Engineer: An arginine stands out at this site, its positive charge bordering a stretch of hydrophobic side chains. The target is a DUF4406 domain-containing protein from Actinomycetes: MSRSSFYNSEGYPDPTAYMATRHLDHPLLTVLDKPVVYICSPYSGDIKTNVRLARSFSAVAVAKSTVPIAPHLVFPQFMDDEDPLDRELAMQMNHILLSRCDEIWVYQPRISAGMKQEITWAKDAGLPVRFFDIDFTEVTR

The starting design is a 65-residue minibinder that meets it with two helices: DDDDKEKLEEAIDLLYDEITQEIIEEVTKIQEKNGKSPDDIEKKVEFVKEVLEDMKEELKSFIKQ

Backbone model:
């Protein structure tokens, strides 16, 4: 019953109210004050390098006292060049994963089309979007 | 400190249980809409469960360091 809502009772986005109540979606994580963060980094291309990048970014997130969700293990296993349904499944899975996150953390040096979609989803949901450079240091705007 | 890690792992298990259930429902729905057989859907669902378990265990390994 007490799940956070991005939309207020009138159906309009209310990021301030959402931010104030988002901790109610993750009771134990809320007690430990650990935000859940979506790791947004490159996926296609050199898959082995991109997986290592996502793991490194996730390790940095843990060191910064967050709970990272890094979906890149999902993409390689769902990306069949012969089956566009697998691509749709992967994107829907990522959307669901993002819906359970408090923030999105973006590897800025290389932003793919898939990453742009994830950033758009996060902005539409009113989530903080944070950008990180090649050294995983946050880039302030 | 050790108690906080144990609570965090429990919270991660609960989070992933919810995520896994929601994703499996969506995968099943999309696969059915696209005419996949029950056997194909079951294989895809089991594969998705393995992927999500791997993601969860990798996260837990970072916490245990």
């Amino acid at each position: 019953m007490s799940r956070s809502s991005f939309y207020n009772s009138e159906g309009y986005p209310d990021p301030t109210a959402y931010m104030a109540t988002r901790h109610l979606d993750h009771p134990l994580l809320t007690v430990l004050d650990k935000p859940v963060v979506y790791i947004c980094s490159p996926y296609s291309g050199d898959i082995k390098t991109n997986v290592r990048l996502a793991r490194s970014f996730s390790a940095v997130a843990v060191a910064k006292s967050t709970v990272p969700i890094a979906p890149h293990l999902v993409f390689p296993q769902f990306m069949d060049d012969e089956d566009p349904l697998d691509r749709e499944l992967a994107m829907q899975m990522n959307h669901i994963l993002l819906s359970r996150c408090d923030e999105i953390w973006v590897y800025q040096p290389r932003i793919s089309a898939g990453m742009k979609q994830e950033i758009t989803w996060a902005k539409d949901a009113g989530l903080p979007v944070r950008f990180f450079d090649i050294d995983f240091t946050e880039v302030t705007r | 400190d050790d108690d906080d890690k144990e609570k965090l792992e429990e919270a991660i298990d609960l989070l992933y249980d919810e995520i896994t259930q929601e994703i499996i429902e969506e995968v099943t729905k999309i696969q059915e809409k696209n005419g996949k057989s029950p056997d194909d859907i079951e294989k895809k669902v089991e594969f998705v469960k393995e992927v999500l378990e791997d993601m969860k265990e990798e996260l837990k390994s970072f916490i245990k360091q």

Analyst: The structures are modelled, so every effect on binding is a prediction, not a measurement.

Engineer: With that design as the baseline, what do L59I and F62D do in the second helix?

Analyst: The design ranks worse. Binder F62 lies against target R55, S58, A59 and V62, whereas aspartate keeps only A59 and V62. Binder I59 retains target P68 but trades V67 for V62. A short, charged side chain probably covers this patch poorly, though either swap could be responsible.

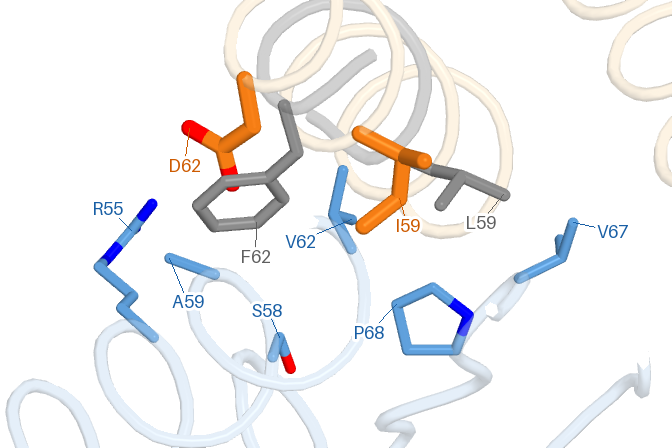
F62D and L59I near target R55, V62 and P68, with old side chains gray, new ones orange and target residues blue. Throughout, dashed lines are the polar contacts of just the one model drawn; only those that persist from model to model count as bonds in the text.

Engineer: What about E18D and I30L in the first helix?

Analyst: Predicted affinity is about the same, so the baseline stays. The shorter acid at binder position 18 still forms a salt bridge with target R100. Leucine at 30 keeps target L89 and exchanges Q92 for L85 and E88. Both swaps conserve their chemistry, which may explain the tolerance.

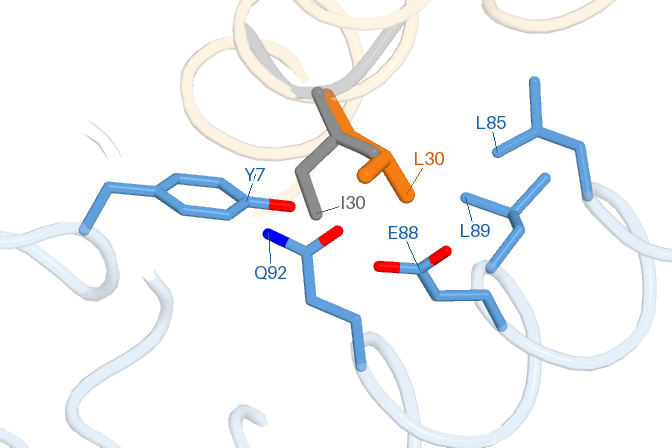
I30L near target L85, E88, L89 and Q92, with the old binder laid onto the new pose.

Engineer: And Y16M with E22S?

Analyst: This ranks level with the baseline and is not kept. Either residue at binder position 16 only grazes target I69. Serine at 22 gives up the salt bridge to target R100 and just brushes I96, suggesting that this bridge is dispensable while binder E18 supplies its own.

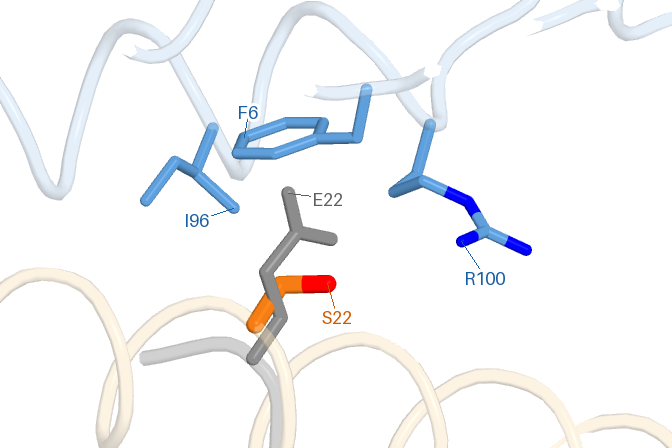
E22S with target F6, I96 and R100.

Engineer: How do the aromatic swaps I12W and L15F fare?

Analyst: Predicted affinity is far lower. Binder W12 reaches target L28 and V67, where isoleucine only skimmed V67, and F15 leaves target V36 for L28 and R100. Meanwhile binder L8, A11 and I19 lose target K34, L29 and L97, respectively. The rings may be too bulky for the helix to sit closely.

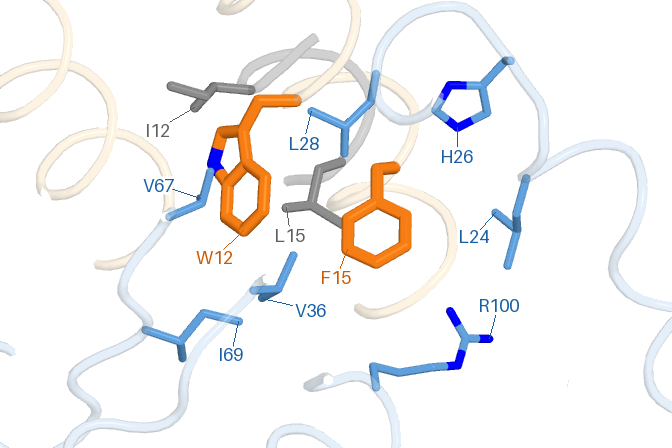
I12W and L15F among target L28, V36, V67 and R100.

Engineer: What happens with D4A and E18R?

Analyst: This is expected to be a much weaker binder. Alanine at 4 loses only a faint touch on target L32. Arginine at 18 gives up the bridge to target R100 and hydrogen-bonds to the backbone of target D25. Putting a positive charge beside another is the likelier cost, although the swaps are not separated.

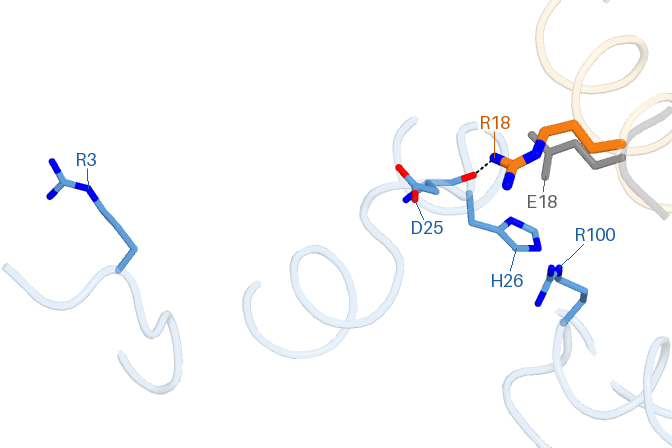
E18R with target R3, D25, H26 and R100.

Engineer: Suppose two glutamates are shortened, with E26D and E58D?

Analyst: The modelled interface deteriorates. Binder D58 preserves the salt bridge to target R55. Binder D26 keeps target I96 and adds a bridge to R3, contact with F6 and a hydrogen bond to Y7. However, the pose shifts, and binder L8 loses target L32 while A11 loses target L28 and L29. Those hydrophobic losses may outweigh the gains.

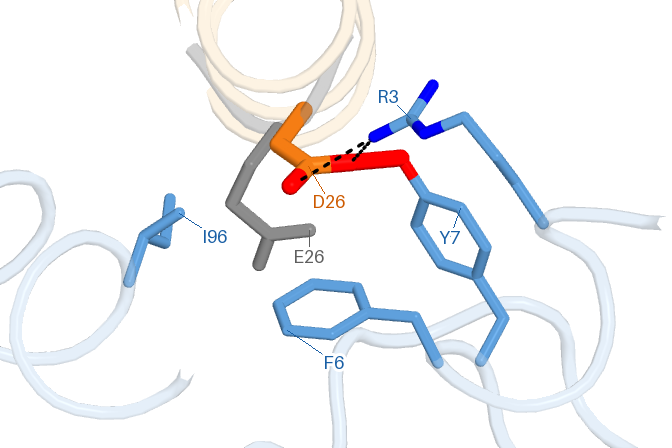
E26D near target R3, F6, Y7 and I96, with the old binder superimposed on the new pose.

Engineer: What do F47Q and F62I give?

Analyst: The design ranks far better and becomes the baseline. Binder F47 had no consistent partner, whereas Q47 rests against target F78. Binder I62 keeps the phenylalanine's partners and adds target L73. Nearby, binder E58 also reaches L73, and S61 hydrogen-bonds to target R55. A compact hydrophobe may let this helix settle in, but neither swap can take sole credit.

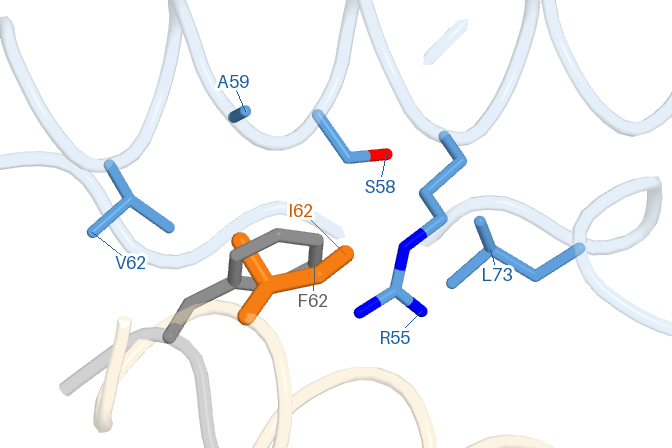
F62I among target R55, S58, A59, V62 and L73.

Engineer: On that baseline, how about L8K and V27Y?

Analyst: They are expected to reduce affinity sharply. Binder L8 lightly touches target L32, K34 and V67; lysine instead meets S65 and the backbone of V62. Tyrosine at 27 adds target F78 and M79 to L89. The pose moves, and binder E22 and I23 both lose target I96, perhaps the price of accommodating the new side chains.

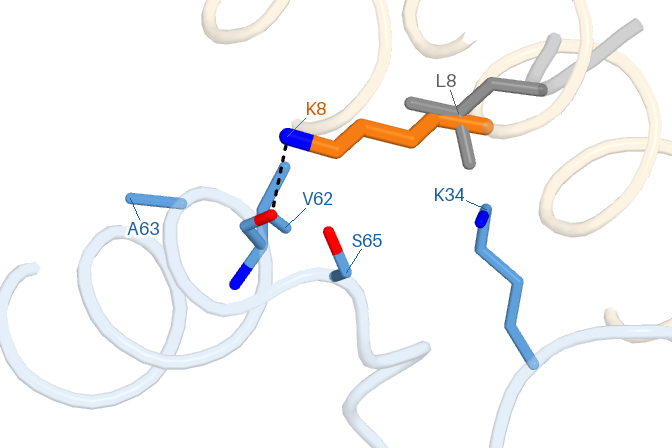
L8K near target K34, V62 and S65, with the old binder overlaid on the new pose.

Engineer: And E22D together with E26H?

Analyst: Predicted affinity is lower. Binder D22 still bridges to target R100 but no longer reaches I96. Histidine at 26 stays against target I96, with its hydrogen bond going to Q92 instead of Y7, while binder I30 loses Q92. Thinner coverage of this target helix may be the cause.

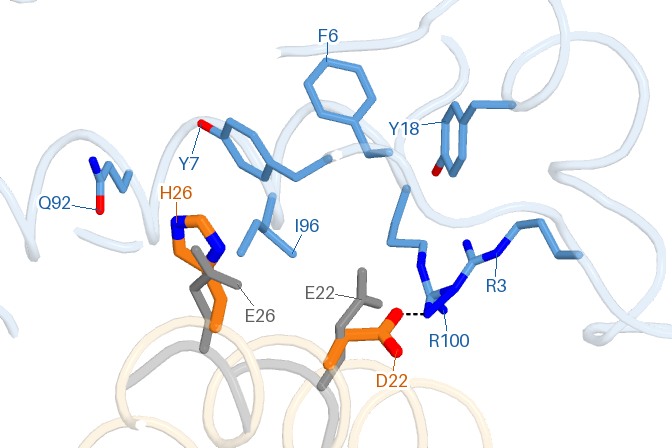
E22D and E26H with target Y7, Q92, I96 and R100.

Engineer: What about E26I with K36G, which sits in the binder's loop?

Analyst: That design ranks far worse. Isoleucine retains target I96 but cannot hydrogen-bond to Y7, and glycine loses the lysine's contact with target L85. The binder shifts, separating its I23 from target I96 and its K44 from target F78. A looser loop or an awkward branched side chain could each contribute.

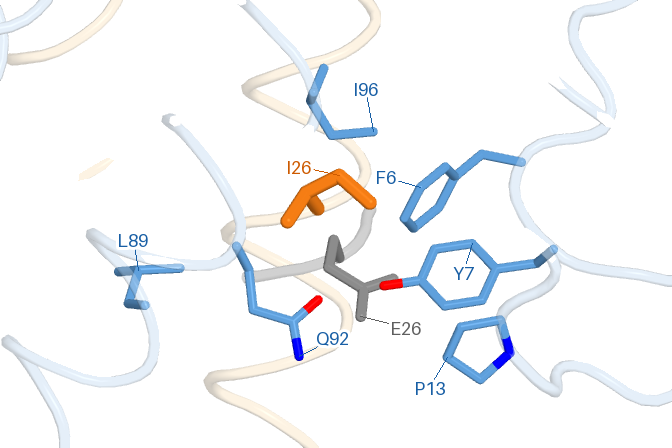
E26I with target F6, Y7, Q92 and I96.

Engineer: How does K7R with E18R compare?

Analyst: The modelled interface deteriorates greatly. Binder position 7 exchanges contact with target L32 for a glancing touch on K34. Binder R18 loses the salt bridge and only skims target R3, D25 and H26. Both designs containing E18R fall steeply, while the one with E18D holds level, which points to a need for negative charge facing target R100.

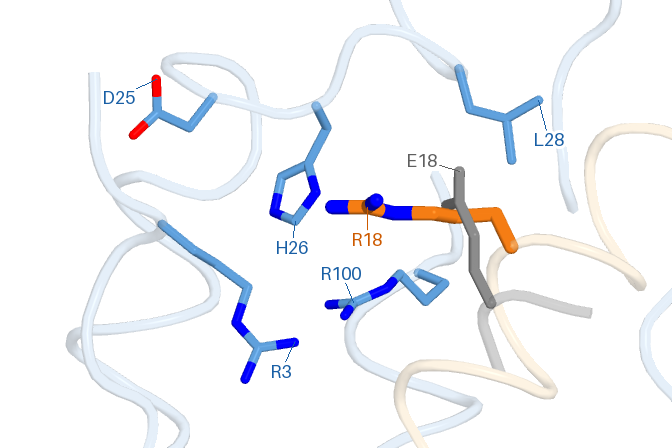
E18R beside target D25, H26, L28 and R100.

Engineer: What comes of E26M and K33D?

Analyst: Predicted affinity is higher, and both swaps join the baseline. Binder M26 forgoes the hydrogen bond to target Y7 and lies across Q92, M93 and I96, where glutamate reached only I96. Binder position 33 has no lasting contact before or after, so methionine is the plausible, though unisolated, contributor. Its flexible, unbranched chain may follow this surface better than isoleucine can.

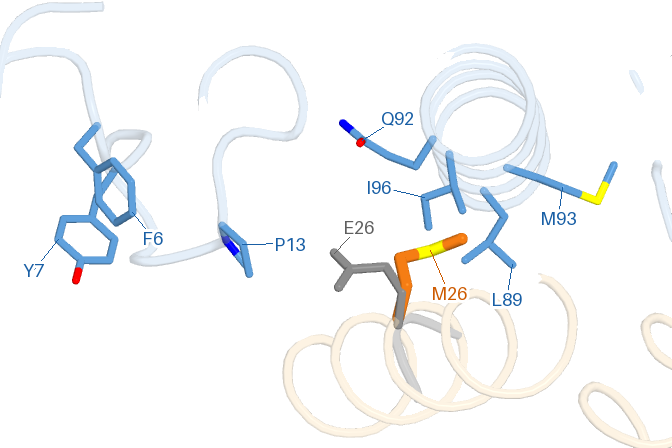
E26M with target Y7, Q92, M93 and I96.

Engineer: From there, what do Y16S and I19V do?

Analyst: A much weaker binder is expected. Serine loses the tyrosine's light touch on target I69, and valine keeps target R100 but falls short of L97. Farther away, binder I12 loses target V67 and K44 loses target F78. Shrinking both side chains may leave the hydrophobic middle of the interface underfilled.

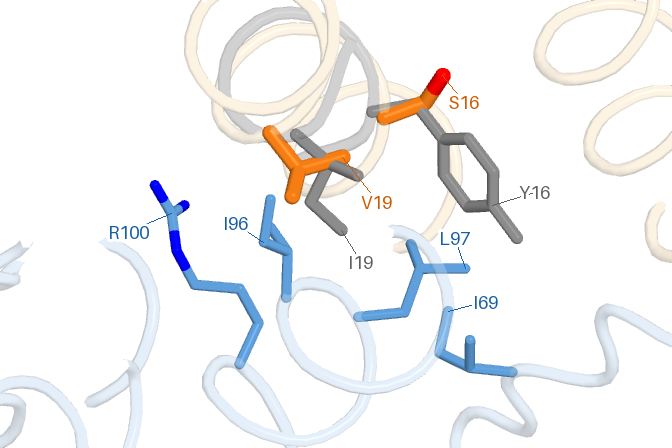
Y16S and I19V near target I69, L97 and R100.

Engineer: And a tyrosine in each helix, L8Y and L59Y?

Analyst: This ranks far worse. Binder Y8 adds target L32 and V67 to K34. Binder Y59 extends from target P68 to I69, A70 and L73, hydrogen-bonding to the A70 backbone. Yet binder I12 again loses target V67, and K44 loses target F78. The larger rings may gain local contacts at the expense of the overall fit.

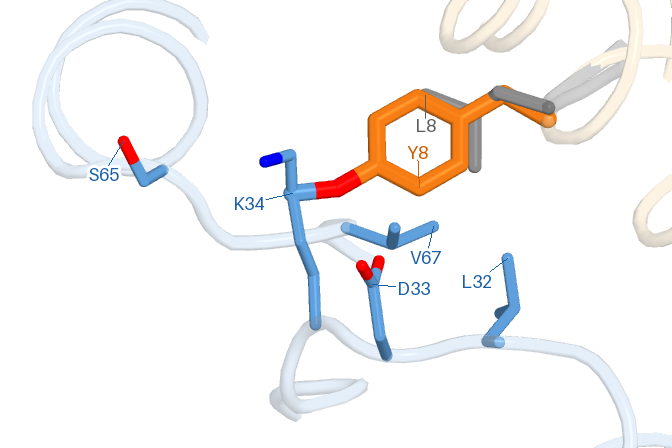
L8Y with target L32, K34 and V67.

Engineer: What is the effect of E22D with I23V?

Analyst: Predicted affinity is essentially unchanged, and the baseline stands. Here binder D22 keeps both target I96 and the R100 bridge. Valine at 23 holds target M93 and I96 while losing L97, so that contact appears expendable from this position.

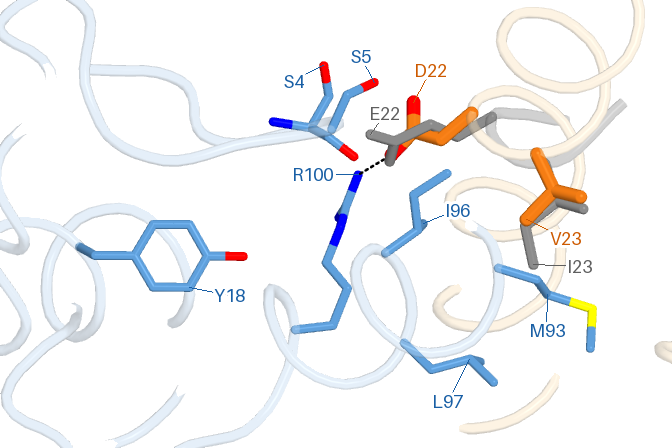
E22D and I23V beside target M93, I96, L97 and R100.

Engineer: How about I19E and I63M?

Analyst: The pair is expected to reduce affinity greatly. Binder E19 still touches target L97 and R100 and adds a salt bridge to the latter, while M63 keeps the isoleucine's partner, target V62. Binder E22 loses target I96, but the contacts alone hardly explain the drop. Burying a charge against target L97 may cost more than the bridge returns.

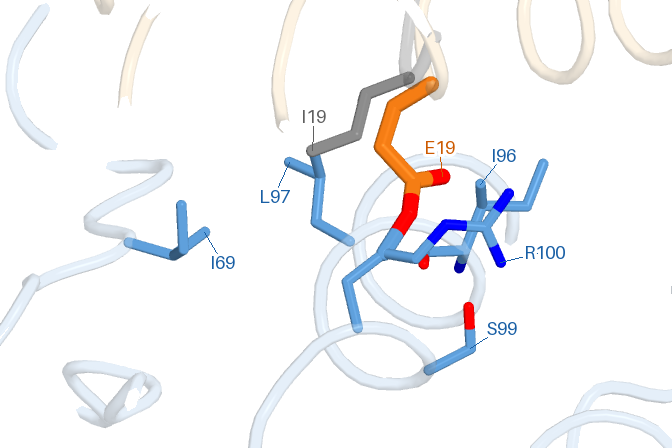
I19E among target I69, I96, L97 and R100.

Engineer: And L14A with L59N?

Analyst: Predicted affinity is much lower. Alanine removes a marginal contact with target L28. Asparagine replaces the leucine's nonpolar contact with target P68 by a hydrogen bond to its backbone, and binder I62 loses target L73. A polar group is probably a poor substitute in these hydrophobic surroundings, though L14A may share the blame.

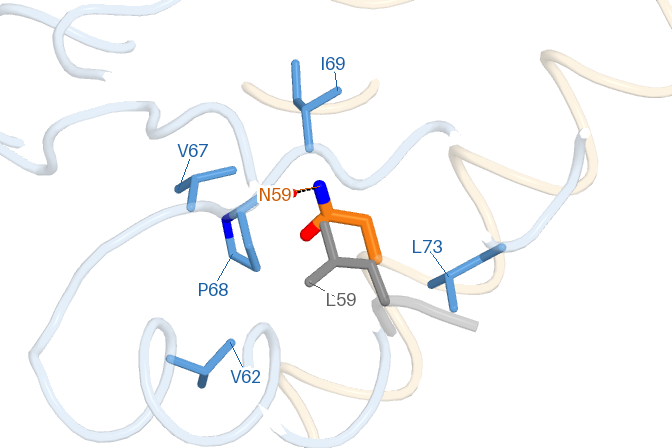
L59N with target V62, V67, P68 and L73.

Engineer: Which design is best overall?

Analyst: The one carrying E26M, K33D, F47Q and F62I. It ranks far better than the start, and its interface is predicted with confidence: DDDDKEKLEEAIDLLYDEITQEIIEMVTKIQEDNGKSPDDIEKKVEQVKEVLEDMKEELKSIIKQ

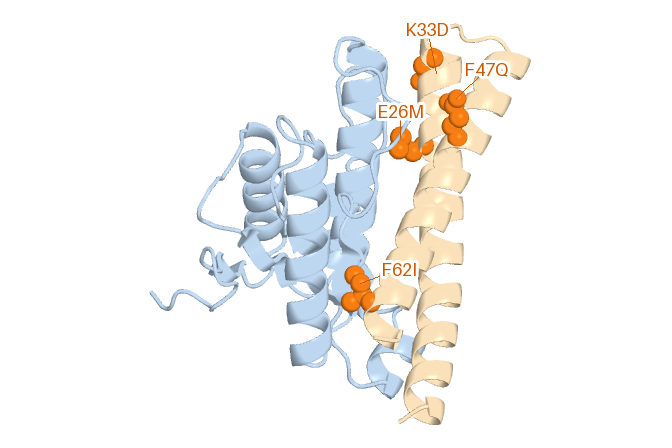
The final complex, with the target pale blue, the binder pale orange and side chains that differ from the start as orange spheres.

Engineer: So what does this target want from a binder?

Analyst: The predictions favor a closely fitted hydrophobic face edged with complementary charges, with the caution that every swap comes paired with another. On the first helix, that means an acid at 18 for target R100, isoleucine at 19 against target L97, and an aliphatic residue at 23 plus methionine at 26 over target M93 and I96. Binder position 22 is more forgiving.

On the second helix, they favor leucine at 59 against target P68 and isoleucine at 62 between target V62 and L73. Binder K44, Q47, V48 and V51 gather around target F78, M55 covers target A70, P71 and L97, and K44 and E58 bridge to target D86 and R55, respectively.

They disfavor designs with arginine at 18, charged or polar replacements at 19, 59 or 62, smaller residues at 16 and 19 together, or paired aromatics at 12 and 15 or at 8 and 59. A new hydrogen bond or salt bridge seldom appears to repay disturbed hydrophobic packing.